# Shaping a nanobody against an Asp23/Gls24 family protein

The surface this nanobody covers is made mostly of two helical stretches and the loops beside them. It mixes hydrophobic side chains with exposed backbone groups and a few acidic residues. It belongs to an Asp23/Gls24 family envelope stress response protein from Chloroflexota, and the sequence used here may be just one domain of that protein.

Target: MAQSSVTISPDVVRTIVRNTVLAMPSVRGLVDHTRTLRPRDSYKGIQISMDGDDVRVELHLTAAQDVSLVELGRAVQSEVQQAVREILGLRVSAVDVYFEDVTA

Starting nanobody: QVQLQESGGGLVQSGGSLRLSCAASRNILELDIIGWYRQAPGNQRELVASIFSDGSTRYVDSVKGRFTISRDIAENTVYLQMNSLNPEDTAVYYCKGFILLPRGLDYYWGKGTQVTVSS

Backbone model:
Amino acid sequence: MAQSSVTISPDVVRTIVRNTVLAMPSVRGLVDHTRTLRPRDSYKGIQISMDGDDVRVELHLTAAQDVSLVELGRAVQSEVQQAVREILGLRVSAVDVYFEDVTA
Amino acid sequence: QVQLQESGGGLVQSGGSLRLSCAASRNILELDIIGWYRQAPGNQRELVASIFSDGSTRYVDSVKGRFTISRDIAENTVYLQMNSLNPEDTAVYYCKGFILLPRGLDYYWGKGTQVTVSS
């Protein structure tokens, strides 16, 4: 039976990801880190790539001072994966986290 | 604050149909995402279907072709039409709404409605 579904907009995924990471205390912000010729295809510091129900997320963040970036990065990956799965029902195949700066 | 109230659950024979309703206390378009979830005894609560503020919908594989999520904006109600029910669909069904905020999200659960499918 043919599936009659609407493809979830990357904008919806981006919004959920943004709200998830910005709620984390040690995440200070998102950084527009793009060398792409199409910066409007990404939300400040968040790039979403979708293949069917598989989602790849790339994040460029600033972190609080005096935190373990390895541990924060793993926490970000976990929180993003959980939110995308639980709210949207999508499979997250990757969450790549880049810390561009550390601020107070 | 949004209050959500489910109704329409009950006992139905295998192969039967039910329509669940989720009535919201405020305009449902204030919720960015509304989803139906279910929890069978001993299991984690799982997503069943979602409807987004733009009207688009999404279903998990186990219910595709059998369940339909829809809404009536004028009545502030979201529906889950469940057809071709089988005993594995037995669960408490919950409605959950989300509001996306600049630095987080709010969500609201309903209290749940029992669906029991007999063989």
């Amino acid at each position: 039976m043919a599936q009659s579904s609407v493809t979830i907009s990357p904008d919806v995924v981006r919004t959920i990801v943004r709200n998830t990471v910005l709620a984390m205390p040690s995440v200070r912000g998102l950084v527009d880190h793009t060398r792409t010729l199409r910066p409007r295809d990404s939300y400040k510091g968040i790039q979403i790539s979708m293949d069917g129900d598989d989602v790849r997320v790339e994040l460029h963040l600033t972190a609080a001072q005096d935190v373990s970036l390895v541990e924060l990065g793993r926490a970000v990956q976990s929180e993003v994966q959980q939110a995308v799965r639980e709210i949207l029902g999508l499979r997250v195949s990757a969450v790549d986290v880049y810390f561009e700066d550390v601020t107070a | 604050q949004v209050q959500l109230q489910e109704s329409g659950g009950g006992l139905v024979q295998s192969g039967g149909s039910l329509r669940l309703s989720c009535a919201a206390s405020r305009n449902i378009l204030e919720l960015d995402i509304i989803g139906w979830y279910r929890q069978a005894p001993g299991n984690q609560r799982e997503l069943v279907a979602s409807i987004f503020s733009d009207g688009s919908t999404r279903y998990v594989d186990s219910v595709k072709g059998r369940f339909t999520i829809s809404r009536d904006i004028a009545e502030n109600t979201v529906y889950l039409q469940m057809n071709s029910l089988n005993p594995e669909d037995t669960a408490v069904y919950y409605c959950k709404g989300f509001i996306l905020l600049p630095r987080g999200l709010d969500y609201y659960w309903g209290k749940g409605t029992q669906v029991t499918v007999s063989s």

Nothing here is measured: the structures are computed, and each outcome comes from comparing one predicted interface with another. Residues are numbered sequentially along each chain, not by an antibody scheme.

At the start, the nanobody's CDR3 loop runs along target residues T15 to L22 and also reaches I87. Its CDR2 loop meets target I8, V12, D53, L88 and G89, while its framework residues Y37 and L47 contact target E86 and L88, respectively. Each candidate makes one or more replacements in the best design so far, the incumbent, and is judged against it.

1. R58H, in CDR2, is predicted to leave binding about the same. The arginine lies against target I8, forms a salt bridge with D53 and hydrogen bonds to the backbone of L88 and G89. Histidine keeps the I8 contact and those hydrogen bonds but gives up the salt bridge. Elsewhere, binder K64 pairs with D53, binder I33 meets target I16, and binder S50 bonds to the backbone of target I87, which may make up the difference. The starting design remains the incumbent.

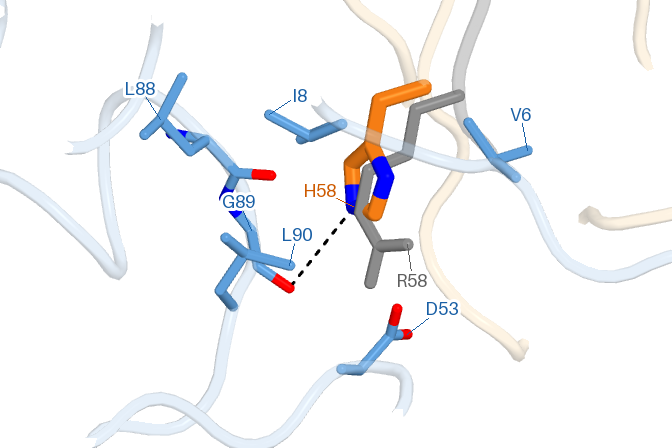
R58H near target I8, D53, L88 and G89, with the old side chain in gray, the new one in orange and target residues in blue. In every panel, a dashed line is a polar contact in that particular model; a bond that most other predictions lack is treated as absent in the text.

2. I33K, in CDR1, is predicted to diminish binding sharply. The isoleucine only grazes target I16 and I87, and with lysine there the nanobody cannot be placed reliably on the target. A likely reason is that the charged amine finds no partner among these hydrophobic neighbors. Even a light contact can mark a place with little tolerance for charge, and I33 stays.

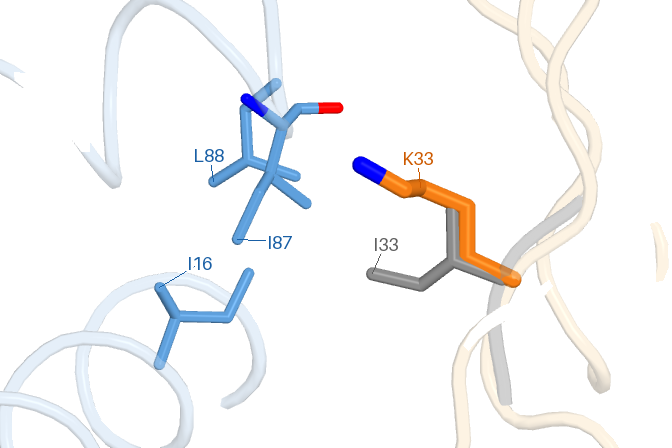
I33K laid onto the earlier design's pose, beside target I16, I87 and L88.

3. Replacing a CDR2 serine, S56G, makes no real difference to predicted binding. The serine just brushes target V6, and glycine makes no lasting contact. This side chain appears to contribute little, and the incumbent is unchanged.

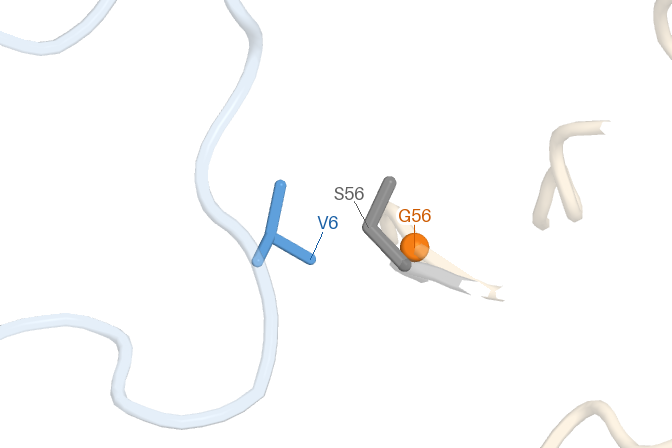
S56G beside target V6.

4. L101F and L105G, both in CDR3, together leave predicted binding level. L101 hydrogen bonds to target N19 through its backbone, whereas F101 rests against D11 and T15. Glycine drops the faint contact between L105 and target I87. Binder F52 also loses target V12, and binder R103 loses its hydrogen bond to the L22 backbone, while binder D61 is no longer near the like-charged target D53. Gains and losses may cancel, and neither replacement is kept.

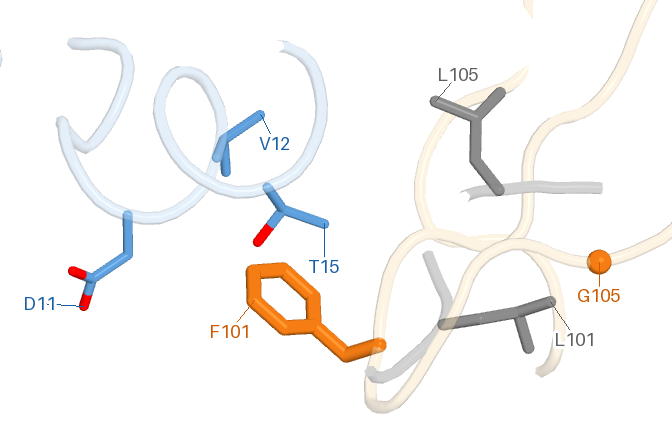
L101F and L105G with target D11, V12 and T15, the old binder laid onto the new pose.

5. Pairing R58H with L100P is predicted to diminish binding. In the incumbent, R58 holds the region around target I8, D53 and L88, and L100 in CDR3 sits against target T15. The candidate has no dependable pose in which to follow those contacts. Since R58H alone is neutral, suspicion falls on the proline, which restricts the backbone, lacks an amide hydrogen and may distort the loop. The pair is dropped.

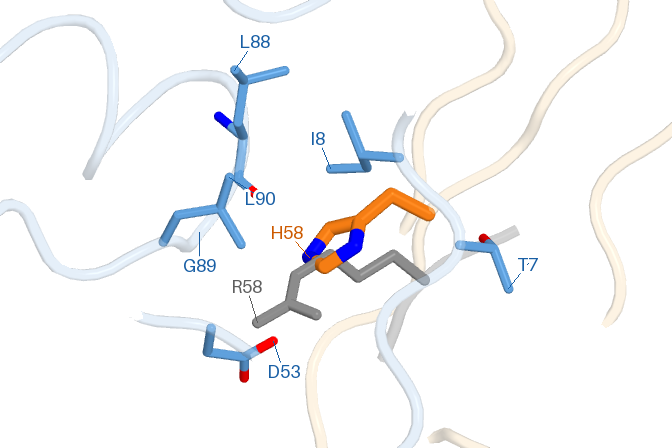
The R58H replacement in this candidate, near target I8, D53, L88 and G89.

6. Y107R, in CDR3, is predicted to boost binding. The tyrosine has no consistent contact with the target, but arginine lies along target E86 and forms a salt bridge with it. A long, positively charged side chain is a natural partner for this helix glutamate. Binder F98 now meets E86 too, binder I33 and L105 settle against target I87, and the like-charge encounter between binder D61 and target D53 disappears. This candidate becomes the incumbent.

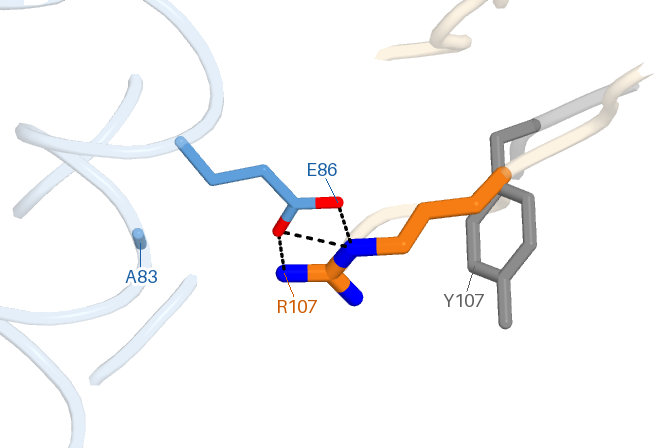
Y107R with target A83 and E86.

7. With R103Y in CDR3, predicted binding holds steady. The arginine both leans on target L22 and hydrogen bonds to its backbone. Tyrosine keeps the side-chain contact without the bond, so in this design a ring seems able to stand in for arginine. It offers no advantage, and R103 remains.

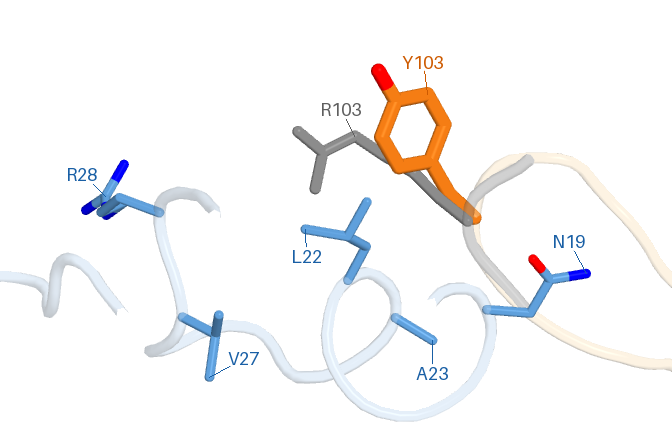
R103Y among target N19, L22, A23, V27 and R28.

8. R103W is likewise predicted to have little effect on binding. Tryptophan gives up the arginine's hydrogen bond and only skims target N19, L22 and A23. The incumbent evidently depends little on that bond, and the larger ring finds no snug fit to improve on it. The replacement is not kept.

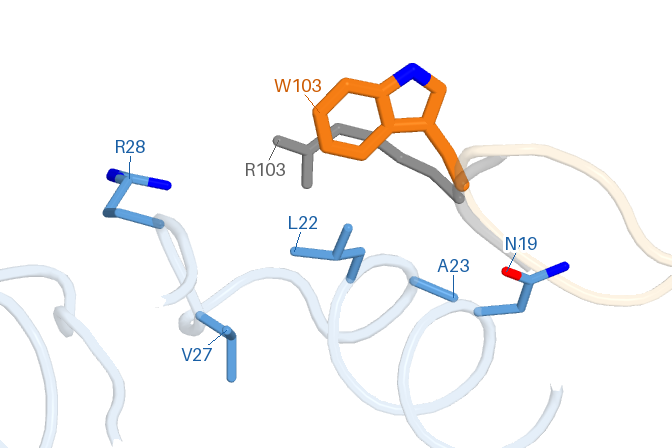
R103W among target N19, L22, A23, V27 and R28.

9. F98K, near the base of CDR3, is predicted to diminish binding severely. The phenylalanine lies against target E86 and I87, while the lysine candidate yields no trustworthy complex. A nearby glutamate might seem to invite a positive charge, but this position also covers a hydrophobic isoleucine. Lysine probably covers it poorly and is costly to bury, so the incumbent stands.

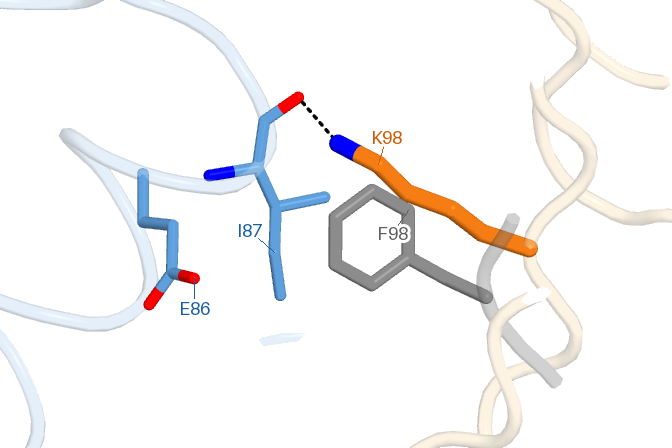
F98K beside target E86 and I87.

10. The conservative swap I33L is predicted to diminish binding. Both side chains contact target I87, but with leucine, binder F98 loses E86, L100 loses T15, and G104 loses its backbone hydrogen bond to N19. These losses all fall in CDR3, which suggests that isoleucine's branching close to the backbone helps seat that loop. Hydrophobic character alone does not seem to be enough, and I33 is retained.

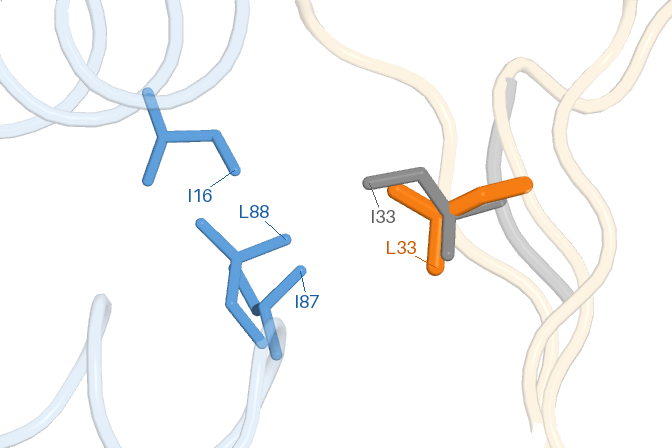
I33L beside target I16, I87 and L88.

11. S56T leaves predicted binding essentially unchanged. In the present incumbent the serine has no stable contact, and threonine's extra methyl group lets it reach target V6. With glycine also neutral here, the position looks peripheral. Serine stays.

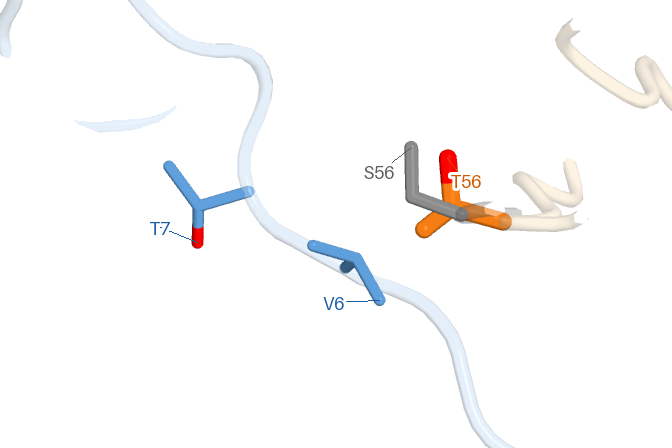
S56T beside target V6 and T7.

12. Y59R, in CDR2, is predicted neither to boost nor to diminish binding. The tyrosine stays clear of the target, and arginine does no more than brush target S5. Neighboring R58 picks up a hydrogen bond to the G89 backbone, to no evident benefit. The new charge has no acidic partner on the target, and the incumbent carries on.

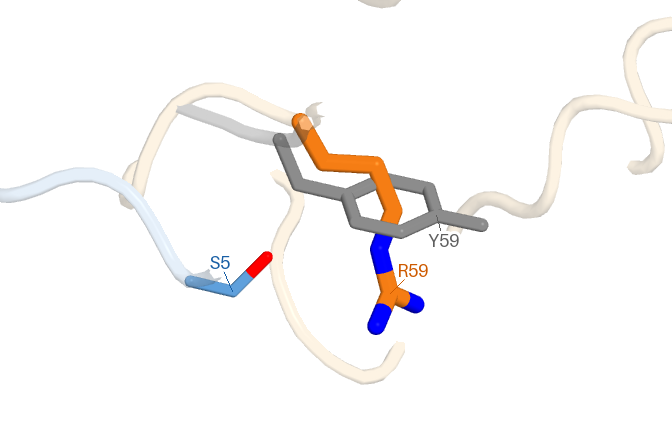
Y59R near target S5.

13. L31F in CDR1 and F98L in CDR3 are together predicted to boost binding greatly. Position 31 makes no sustained target contact with either side chain. At position 98, leucine keeps the contact with target I87 and lets go of E86, against which binder Y37 now rests. Binder R103 gains a backbone-to-backbone hydrogen bond with target A23, while G104 loses one with N19, and binder I33 and L105 slip off I87.

The smaller leucine may let the nanobody settle differently, or F31 may influence the loops from outside the interface. Neither replacement is tested alone, so the credit belongs to the pair. Both enter the new incumbent.

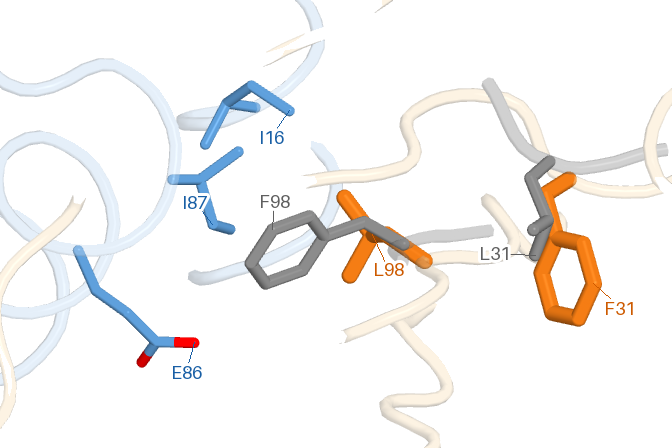
F98L and L31F, shown with target I16, E86 and I87.

14. Making R103I and R107I together is predicted to diminish binding drastically. In this incumbent, R103 lies against target L22, hydrogen bonds to the backbone of L22, V27 and R28, and pairs its own backbone with that of A23. R107 supplies the salt bridge to target E86. Isoleucine side chains can form neither hydrogen bonds nor salt bridges, and no convincing pose emerges. The loss cannot be divided between the replacements, and both arginines stay.

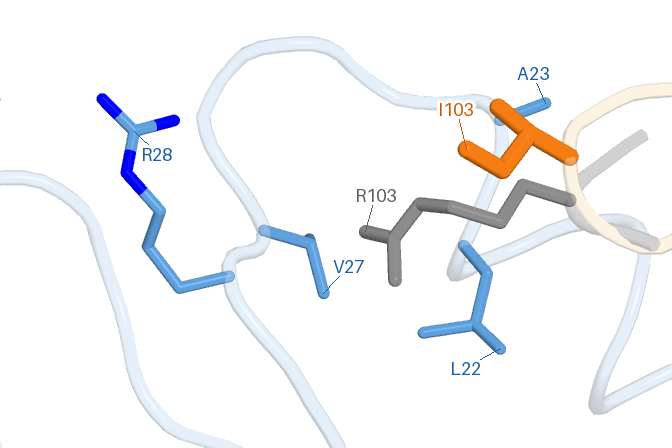
R103I laid onto the earlier design's pose, with target L22, A23, V27 and R28.

15. R103G on its own is predicted to diminish binding steeply. The arginine's hold on target L22, A23, V27 and R28 shrinks to glancing contacts with N19, L22 and A23. Glycine removes the side chain entirely and may also loosen the loop. Tyrosine and tryptophan are tolerated in an earlier incumbent, but they retain bulk, and the arginine they replace is less engaged. The result may therefore reflect lost bulk, lost hydrogen bonds or both, and R103 is kept.

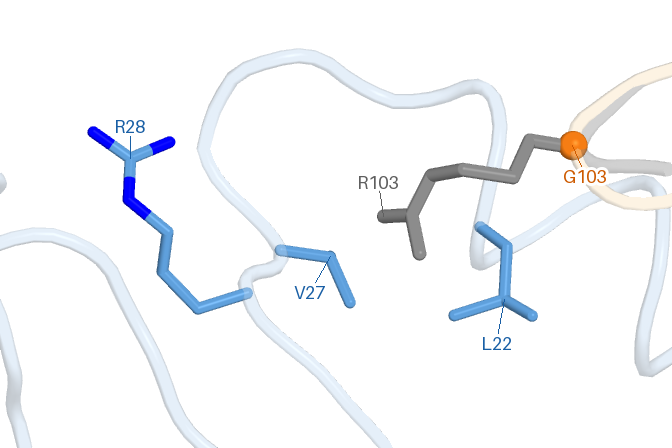
R103G with target L22, V27 and R28.

16. Adding a hydroxyl to a CDR2 ring, F52Y, has no appreciable effect on predicted binding. Phenylalanine rests on target I8 and L88, while tyrosine sits more loosely by I8, V12 and L88. This hydrophobic patch appears to accept either ring without rewarding the polar group. F52 remains.

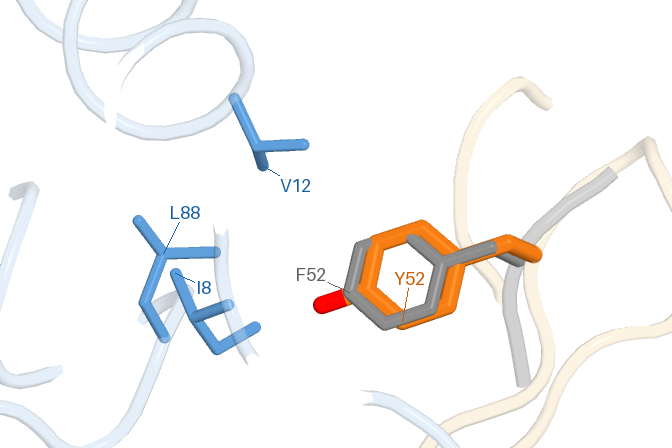
F52Y with target I8, V12 and L88.

17. L101V, in CDR3, is predicted to boost binding. Both residues hydrogen bond to target N19 through their backbone, and the only other difference is that binder P102 loses a backbone hydrogen bond to target R18. The contacts do not explain the gain. Valine's short, branched side chain might favor a useful loop shape, though that is conjecture. This candidate takes over as the incumbent.

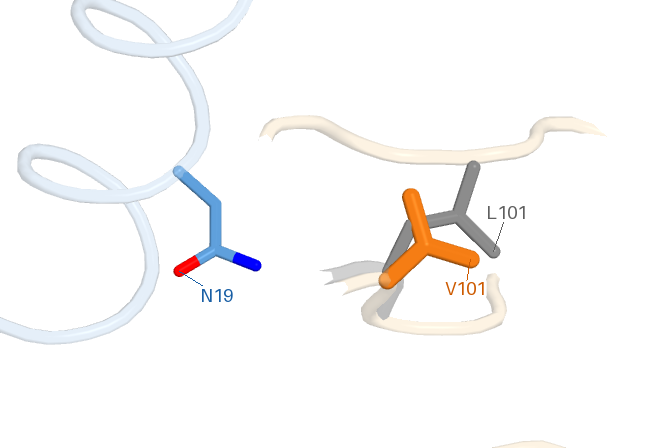
L101V beside target N19.

18. The combination of R58N and R107L is predicted to diminish binding. Asparagine preserves the contact with target I8 and the hydrogen bond to the L88 backbone, but not the salt bridge to D53. Leucine at 107 loses touch with the target, and target E86 also loses its contact with binder Y37 and a salt bridge with binder K96. Histidine's earlier neutrality at 58 hints that the losses around E86 matter more, although this candidate cannot separate the two. Neither replacement is adopted.

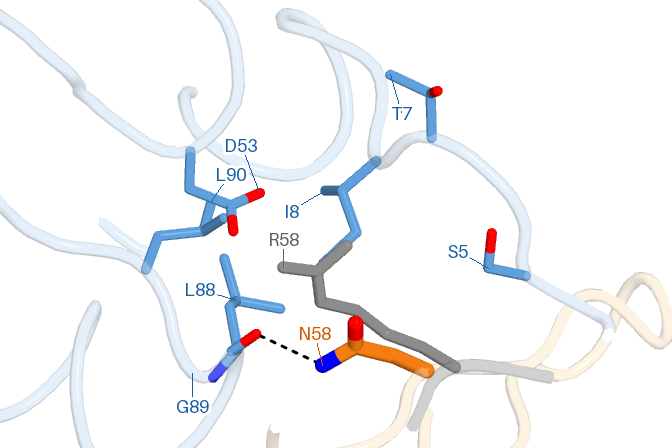
R58N near target I8, D53, L88 and G89.

19. R103Y with L105F, both in CDR3, is predicted to diminish binding. Tyrosine still leans on target L22 but forfeits the hydrogen bonds to the backbone of L22, A23 and V27. Phenylalanine extends the leucine's contacts with target N19 and T20 to include I16 and I87. Binder G104 gains a backbone-to-backbone bond with N19, while R107 no longer lies as closely along E86. The wider hydrophobic contact apparently fails to repay these losses, but R103Y is neutral in an earlier incumbent, so either replacement could be responsible. The incumbent holds.

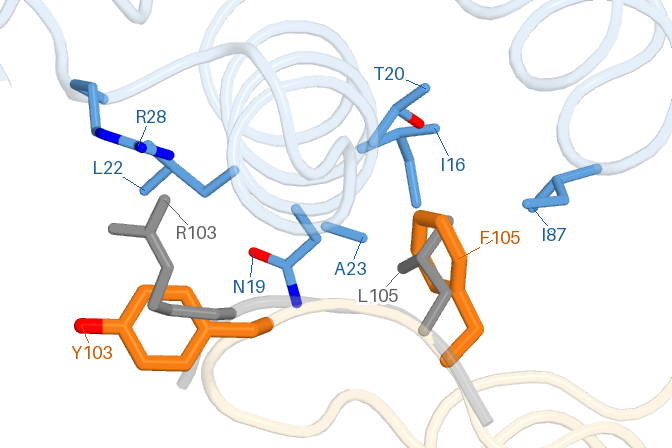
R103Y and L105F with target I16, N19, T20, L22, A23 and I87.

The best design overall is candidate 17, which carries L31F, F98L, L101V and Y107R. It is predicted to bind far better than the starting nanobody, and its interface is modelled with confidence.

Final nanobody: QVQLQESGGGLVQSGGSLRLSCAASRNILEFDIIGWYRQAPGNQRELVASIFSDGSTRYVDSVKGRFTISRDIAENTVYLQMNSLNPEDTAVYYCKGLILVPRGLDRYWGKGTQVTVSS

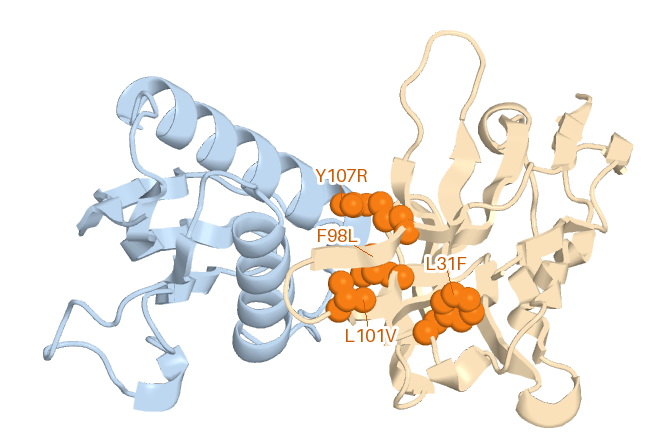
The whole final complex, with the target in pale blue, the binder in pale orange and the side chains that differ from the start as orange spheres.

For this target, the predictions favor positive charge around E86 and well-fitted hydrophobic side chains beside it. Binder K96 and R107 form salt bridges with that glutamate, and Y37 rests against it while bonding to its backbone. Binder L98 covers target I87, L47 and F52 cover L88, and F52 also reaches I8. Position 58 pairs an I8 contact with hydrogen bonding to the L88 backbone, a job that histidine can also do in the starting design.

Along the other helix, the predictions favor a CDR3 that offers both its side chains and its backbone. Binder L100 and L105 cover target T15, N19 and T20, and the backbones of V101 and G104 bond to N19. Position 103 suits a long side chain that can donate hydrogen bonds, with arginine lying along target L22 and reaching exposed backbone there and at V27.

The predictions argue against lysine at binder position 33 or 98, leucine in place of I33, glycine at 103 and probably proline at 100. Candidates that swap R107 for a hydrophobic residue also fare worse, though each carries a second change. The replacements tried at 56 and 59 make little difference, so the predictions put the priority on the contacts around target E86, I87 and L88 and on the fit of CDR3 from T15 to V27.